# Nanobody mutations against the molybdopterin synthase sulfur carrier subunit

A glycine at the very end of the chain, the residue that carries sulfur, marks the site examined here on the molybdopterin synthase sulfur carrier subunit. Beside it lie strands bearing hydrophobic side chains, a polar loop and an arginine on a helix.

Target sequence: MKVLYFAWLRQKIGMSEESIDLPAHVSDVAGLLDWLSDRGPEFADALTHRQVIRVAVNQEHVTFDAPIKAGDEIALFPPVTGG

Starting nanobody: QVQLQESGGGLVQAGGSLRLSCAASERISSRYDMGWFRQGPGKEREFAAAISSSDGSTYYADSVKGRFTISRDNDKNTVYLQMNSLKPDDTAVYYCAAARVIKEGSGWQLLFDDYWGQGTQVTVSS

Computed backbone of the complex, before any changes:
């Protein structure tokens, strides 16, 4: 699974993208965000306010209850992302 | 650091054609689609066209649909903008940018990082 971080999410987390092995118990976006938040303080801080985070699965904007699987691409971005 | 370099700009008469090229200094990660933006005199920078790196889908601003065609050569890390039926209103600095197309219902939006080219001037005389 590839995870992409944009704008202030990229800056707080300290990376633009990564590959992860999706944990077997993680089946939706919300579960992924919880798992990412537990990785360390920079992730916990970046992901504290879910209402200002948008998510796309394979380039399609979805809600946090959207299912995910190994091989998906997940993008995390704020509601205002353009210049 | 990835660098983007535009070329192919110039002076052309109304009704003419130009082909812009954007070369990346190295393969950009799969997180990026490629796009063209333009900034006319005294105007804000606006979207012109984008092409998805994943499925090759193309996206155009209404002002250029039917006249501009975006294409990509993955072997050369290069994106092209074919501009036909040019009008004086197409006069602008054209910028290549790394972006990410996000689909949302029947529409779409763009995510940007700070990877922009230097721009190439296109001037269309009447």
């Amino acid at each position: 699974m590839k995870v992409l971080y944009f704008a202030w999410l990229r800056q707080k987390i300290g990376m633009s993208e990564e590959s992860i092995d999706l944990p077997a118990h993680v089946s939706d976006v919300a579960g992924l965000l919880d798992w990412l938040s537990d990785r360390g303080p920079e992730f916990a801080d970046a992901l504290t306010h879910r209402q200002v985070i948008r998510v796309a699965v394979n380039q399609e904007h979805v809600t946090f209850d959207a299912p995910i699987k190994a091989g998906d691409e997940i993008a995390l971005f704020p509601p205002v992302t353009g210049g | 650091q990835v660098q983007l370099q535009e070329s192919g700009g110039g002076l052309v008469q109304a009704g003419g054609s130009l082909r812009l090229s954007c070369a990346a200094s190295e393969r950009i990660s799969s997180r990026y689609d490629m796009g063209w933006f333009r900034q006319g005199p005294g105007k804000e920078r606006e979207f012109a066209a984008a092409i998805s790196s994943s499925d090759g889908s193309t996206y155009y601003a209404d002002s250029v649909k039917g006249r501009f065609t975006i294409s990509r050569d993955n072997d050369k890390n290069t994106v092209y903008l074919q501009m036909n039926s040019l009008k004086p209103d197409d006069t602008a600095v054209y910028y290549c940018a790394a972006a990410r197309v996000i689909k949302e219902g029947s529409g779409w939006q763009l995510l940007f990082d700070d990877y922009w080219g230097q721009g190439t001037q296109v001037t269309v005389s009447s």

All structures, and every gain, loss or lack of change described here, were estimated by computation and not measured. Residues are numbered sequentially along each chain, without an antibody numbering scheme. Mutations were always in the nanobody, and each variant was built from and compared with the reference, the best design up to that point.

## Lys101, Leu103, Gln112 and Gly113

With lysine in place of Val101, leucine in place of Lys103, glutamine in place of Phe112 and glycine in place of Asp113, all in CDR3, the modelled interface deteriorated. No reliable pose emerged. Positions 101 and 103 had made backbone hydrogen bonds to the target's Gln59 loop, Phe112 had touched its Gly82, and Asp113 had formed a salt bridge with its Arg10. Any of these could have been disturbed.

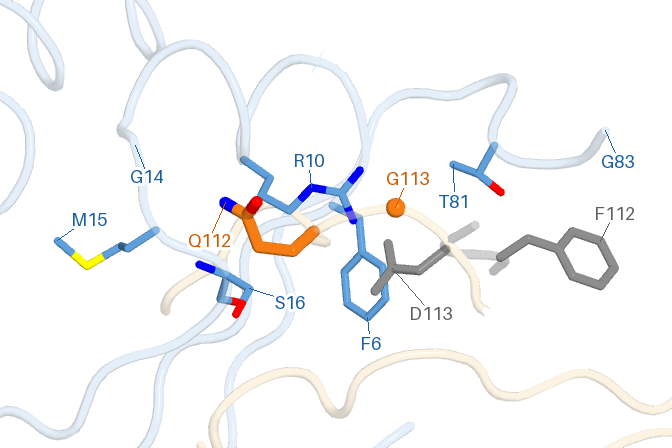
Glutamine in place of Phe112 and glycine in place of Asp113 are overlaid on the earlier pose near the target's Phe6 and Arg10, with old side chains gray, new ones orange and target residues blue. Dashes in these pictures mark polar contacts in a single prediction; the text goes by what most predictions agree on, which may be fewer bonds.

## Leu31, Leu101 and Thr102

Leucine in place of Arg31, leucine in place of Val101 and threonine in place of Ile102 made the modelled interface deteriorate, leaving the pose uncertain. In CDR1, Arg31 had hydrogen-bonded to the target's Tyr5 backbone and Ser16, which a leucine side chain cannot do. Threonine also offered less hydrophobic surface where Ile102 had lain against the target's Ala56, Gln59 and His61.

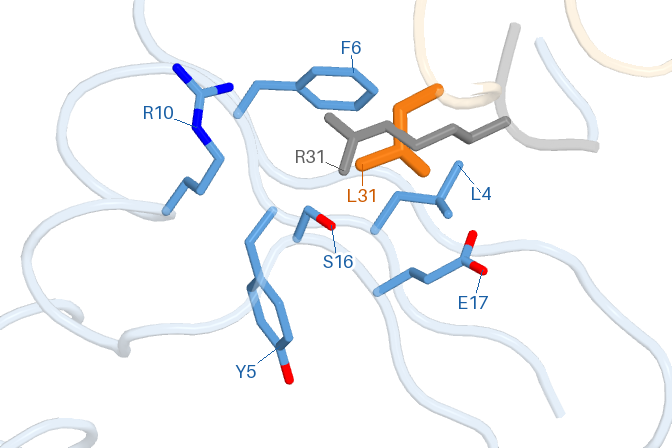
Leucine in place of Arg31 is shown near the target's Tyr5, Phe6, Arg10 and Ser16.

## Asn33 and Gly111

Asparagine in place of Asp33 came with glycine in place of Leu111, and the modelled interface deteriorated. The nanobody could not be placed with confidence. Asp33, in CDR1, had hydrogen-bonded to the target's Gln59, and Leu111 had covered its Phe6 and Phe77. Stripping that hydrophobic cover was a plausible cause, though it was not tested alone.

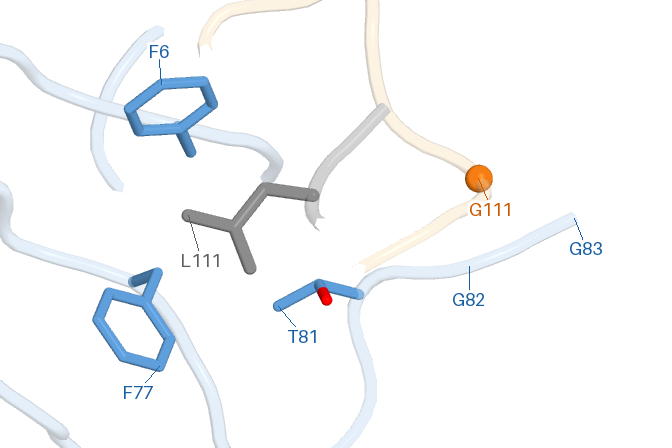
Glycine in place of Leu111 is overlaid on the earlier pose beside the target's Phe6 and Phe77.

## Phe100

Phenylalanine in place of Arg100 left the modelled interface about the same. The arginine had touched the target's Phe6 and Gln59 and formed a salt bridge with Glu73. The ring gave up that bridge but extended the packing to Leu4, Glu73 and Ala75, while the nanobody's Arg31 lost backbone hydrogen bonds to the target. Gains and losses apparently cancelled, and arginine stayed.

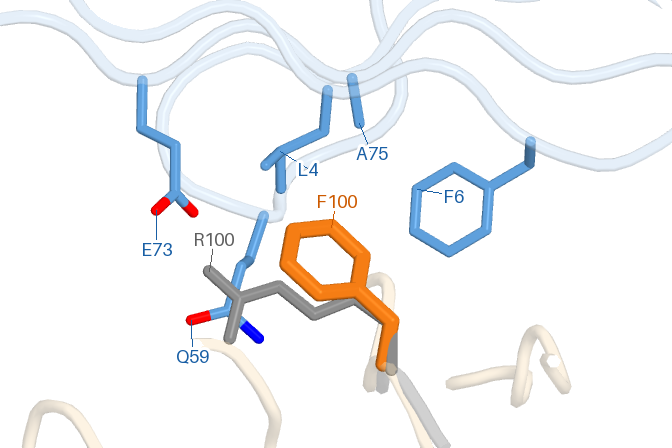
Phenylalanine in place of Arg100 is shown among the target's Leu4, Phe6, Gln59, Glu73 and Ala75.

## Tyr100, Ala101 and Arg102

Given tyrosine in place of Arg100, alanine in place of Val101 and arginine in place of Ile102, the modelled interface deteriorated. There was no dependable pose to inspect. A long, charged side chain may have fitted poorly into the space by the target's Ala56, but the effects could not be separated.

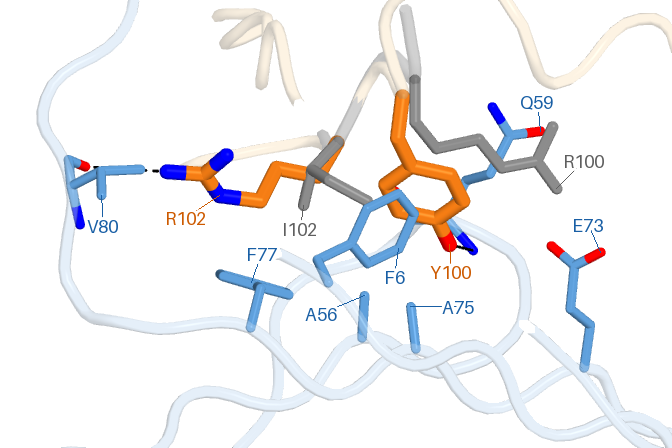
Tyrosine in place of Arg100 and arginine in place of Ile102 appear near the target's Phe6, Ala56, Gln59 and Glu73.

## Thr103

Threonine in place of Lys103 was enough to make the modelled interface deteriorate, with no settled pose. Lysine had paired its backbone with that of the target's Gln59 and His61. Threonine could in principle do likewise, so the contacts did not explain the result. Losing a positive charge near the target's Glu60 may have mattered.

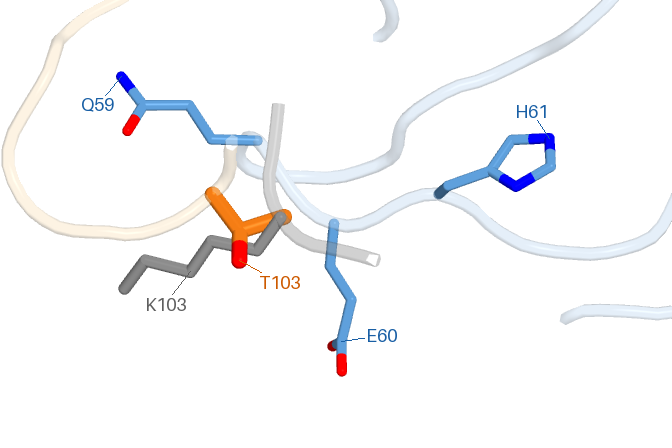
Threonine in place of Lys103 is shown by the target's Gln59, Glu60 and His61.

## Ala102

With alanine in place of Ile102, the modelled interface deteriorated and the pose became unreliable. A lone methyl group probably could not fill the space against the target's Ala56, Gln59 and His61. This single mutation suggested a need for hydrophobic bulk here.

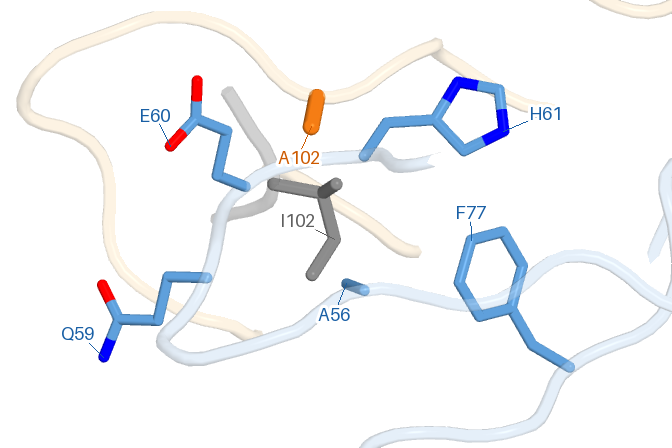
Alanine in place of Ile102 is shown near the target's Ala56, Gln59, His61 and Phe77.

## Gln102, Trp111 and Met112

Glutamine in place of Ile102, tryptophan in place of Leu111 and methionine in place of Phe112 caused the modelled interface to deteriorate. No convincing pose was found. Glutamine brought a polar group to a packing position, and tryptophan may have crowded the target's Phe6 and Phe77, where leucine had fitted.

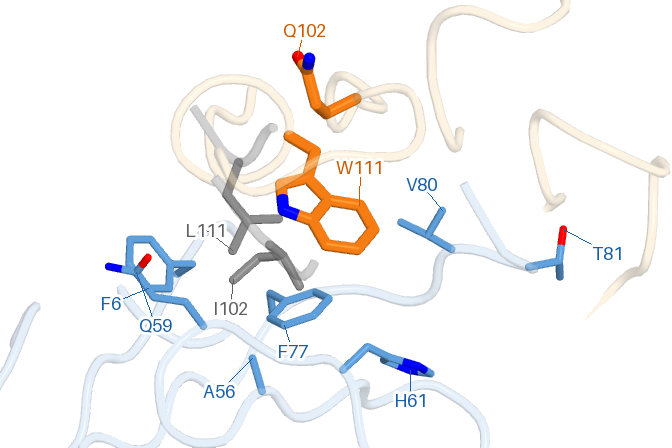
Tryptophan in place of Leu111 and glutamine in place of Ile102 appear near the target's Phe6, Ala56, His61 and Phe77.

## Asp101, Thr102, Thr104 and Pro113

This variant had aspartate in place of Val101, threonine in place of Ile102, threonine in place of Glu104 and proline in place of Asp113. The modelled interface deteriorated, and the pose was unresolved. The mutations trimmed the side chain at 102, removed the carboxylate that had met the target's His61 and removed the partner of its Arg10. Their separate costs remained unknown.

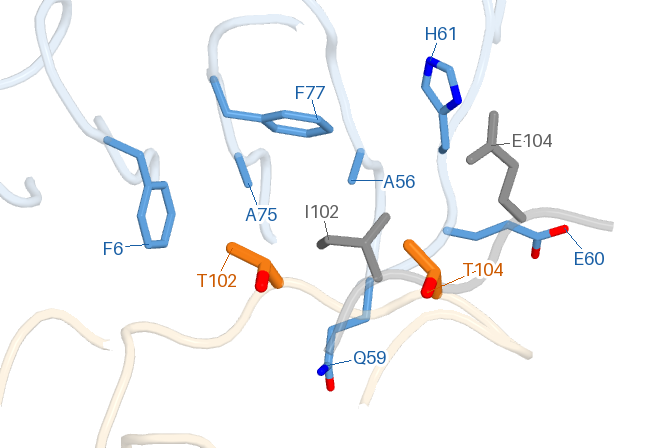
Threonine in place of Ile102 and of Glu104 is overlaid on the earlier pose near the target's Ala56, Gln59 and His61.

## Arg54

Arginine in place of Ser54, in CDR2, improved the modelled interface. Serine had hydrogen-bonded to the target's Gln59. The longer arginine rested against the target's Asn58, while the nanobody's Ser52 took up a bond to Gln59. The gain probably came from adding contact without leaving that glutamine short of a partner. This variant became the reference.

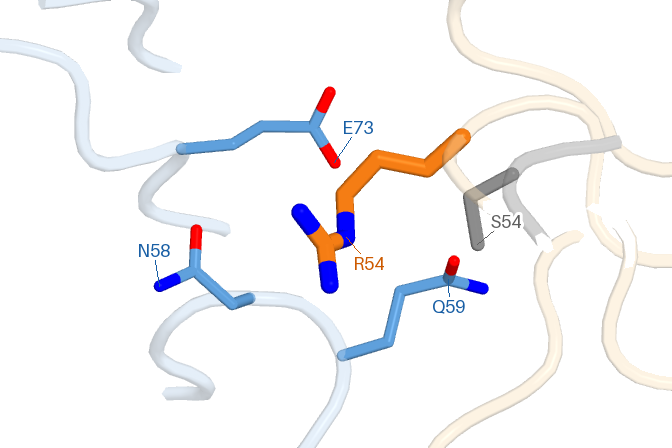
Arginine in place of Ser54 is shown with the target's Asn58, Gln59 and Glu73.

## Asp104 and Ala111

With aspartate in place of Glu104 and alanine in place of Leu111, the modelled interface deteriorated. Aspartate kept the hydrogen bond to the target's His61, and alanine still touched its Phe6 and Phe77, though presumably over less area. Contacts shifted elsewhere, and the nanobody's Ser52 and Arg54 lost their newly gained interactions. Neither mutation was kept.

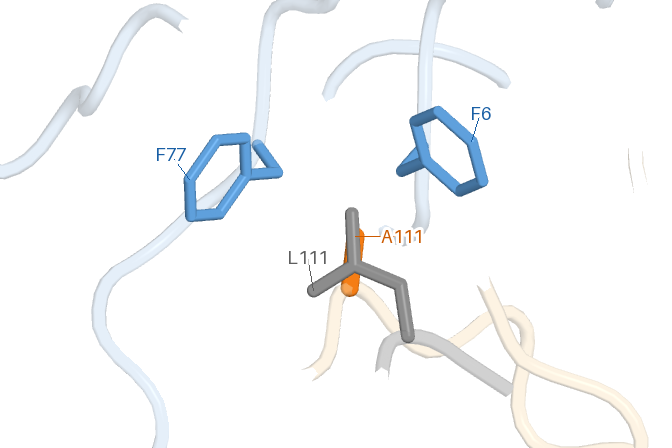
Alanine in place of Leu111 is shown beside the target's Phe6 and Phe77.

## Arg53 and Tyr100

Arginine in place of Ser53 accompanied tyrosine in place of Arg100, and the modelled interface improved. Ser53, in CDR2, had made no lasting contact, whereas arginine hydrogen-bonded to the target's Gln59 and formed a salt bridge with Glu73. Tyrosine packed against the same target residues as the earlier phenylalanine and added a hydrogen bond to Glu73. The pair seemed to gain ring packing while keeping that carboxylate satisfied, and both were carried forward.

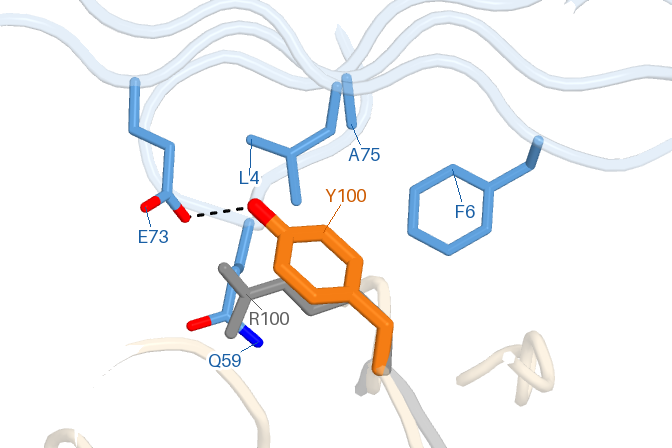
Tyrosine in place of Arg100 is shown among the target's Leu4, Phe6, Gln59, Glu73 and Ala75.

## Phe29, Ile99, Arg103 and Ile109

Phenylalanine in place of Ser29, isoleucine in place of Ala99, arginine in place of Lys103 and isoleucine in place of Gln109 together improved the modelled interface. Arg103 preserved the backbone pairing and added a salt bridge to the target's Glu60. Ile109 kept glutamine's contact with the target's Val80 and reached Phe77, a suitable neighbour for a hydrophobic side chain. Positions 29 and 99 had no steady contact before or after, and the nanobody's Asp114 lost a salt bridge to the target's Arg10. All four mutations entered the reference, without individual credit.

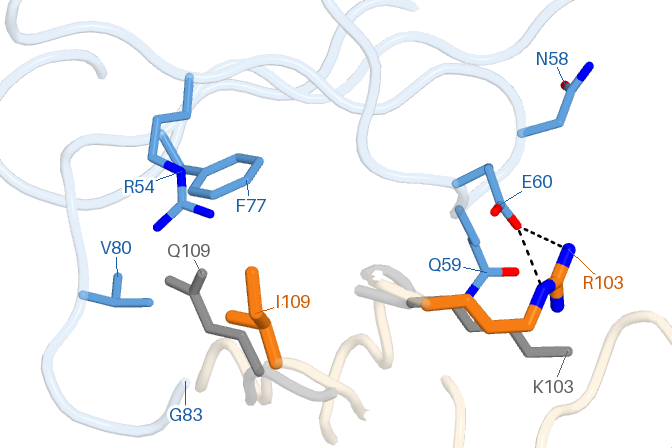
Arginine in place of Lys103 and isoleucine in place of Gln109 appear near the target's Gln59, Glu60, Phe77 and Val80.

## Ile101, Asp104 and Phe113

Isoleucine in place of Val101, aspartate in place of Glu104 and phenylalanine in place of Asp113 yielded a modelled interface that improved on the reference. Ile101 and Asp104 retained their predecessors' contacts with the target's Gln59 and His61. Phe113 traded a salt bridge with the target's Arg10 for packing on Leu4 and Phe6. Arg10 instead bonded to the nanobody's Asp114 and Phe112 backbone, although Arg53 lost its bridge to the target's Glu73.

Extra hydrophobic cover with Arg10 still paired may explain the gain. All three mutations were kept, and the tolerance of Asp104 here hinted that Ala111 had been the earlier liability.

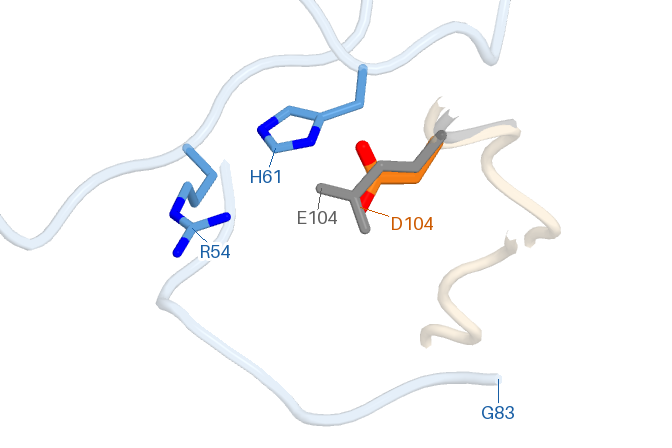
Aspartate in place of Glu104 is shown near the target's Arg54, His61 and Gly83.

## Val102

With valine in place of Ile102, the modelled interface was essentially unchanged. Valine no longer reached the target's Glu60 but still met Ala56, His61 and Phe77. A slightly smaller branched hydrophobic residue thus appeared sufficient, where alanine had not been in an earlier reference. Isoleucine was retained.

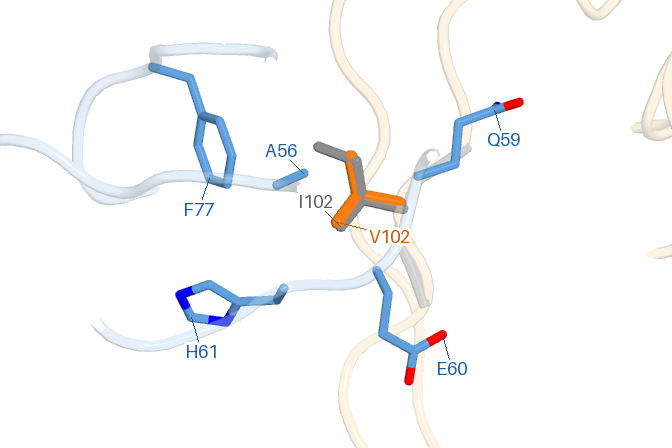
Valine in place of Ile102 is shown with the target's Ala56, Glu60, His61 and Phe77.

## Gly54, Gln101, His112 and Val113

With glycine in place of Arg54, glutamine in place of Ile101, histidine in place of Phe112 and valine in place of Phe113, the modelled interface deteriorated sharply. The nanobody's Arg54 had by then engaged the target's Gln59 and Glu73, and glycine held neither. Val113 lost the packing on the target's Leu4 and Phe6. His112 touched Phe6 but dropped the backbone bond to Arg10, while Gln101 kept its own to Gln59. The salt bridges to the target's Arg10 and Glu60 also vanished, so the decline probably reflected several losses together.

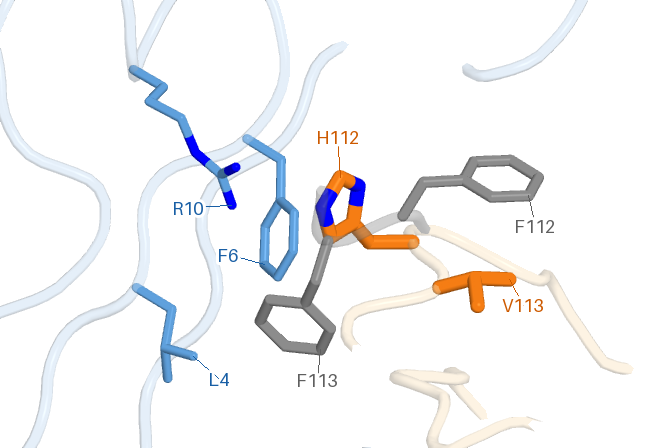
Histidine in place of Phe112 and valine in place of Phe113 appear near the target's Leu4, Phe6 and Arg10.

## The resulting design

The best design was the reference that acquired Ile101, Asp104 and Phe113. It also carried Phe29, Arg53, Arg54, Ile99, Tyr100, Arg103 and Ile109. Its modelled interface was greatly improved over the start and was predicted with confidence.

Final nanobody: QVQLQESGGGLVQAGGSLRLSCAASERIFSRYDMGWFRQGPGKEREFAAAISRRDGSTYYADSVKGRFTISRDNDKNTVYLQMNSLKPDDTAVYYCAAIYIIRDGSGWILLFFDYWGQGTQVTVSS

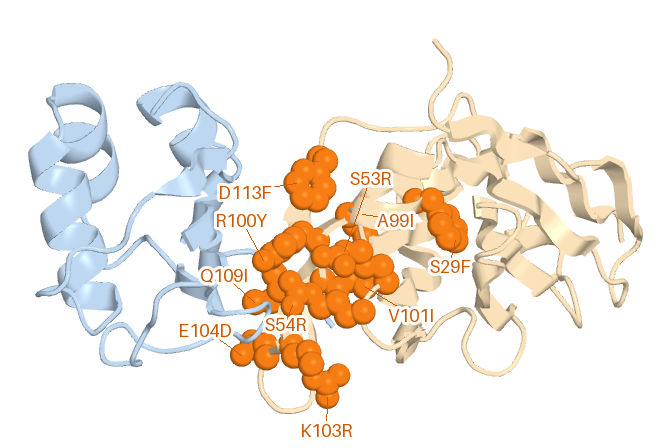
The whole final complex is shown with the target pale blue, the nanobody pale orange and side chains that differ from the start as orange spheres.

## What this target wants

The predictions favored hydrophobic cover for the target's Leu4, Phe6 and Phe77, supplied mostly by CDR3: aromatic rings at 100 and 113, leucine at 111, isoleucine at 109, and isoleucine or valine at 102. A ring at 100 was neutral alone, and the gain came with tyrosine alongside Arg53.

Around that patch, they favored backbone bonds from positions 101 and 103 to the target's Gln59 loop, and from Trp108 to its terminal Gly83. The nanobody's Asp33 and Arg54 also met Gln59. Arginines at 54 and 103 complemented the target's Glu73 and Glu60, while acidic residues at 104 and 114 served its His61 and Arg10.

The clearest mutations to avoid were alanine at 102 and threonine at 103, each unfavorable alone. On the weaker evidence of combined mutations, the predictions also disfavored polar residues at 102, much smaller or larger residues at 111, and removing the side chain at 54 while shrinking the one at 113.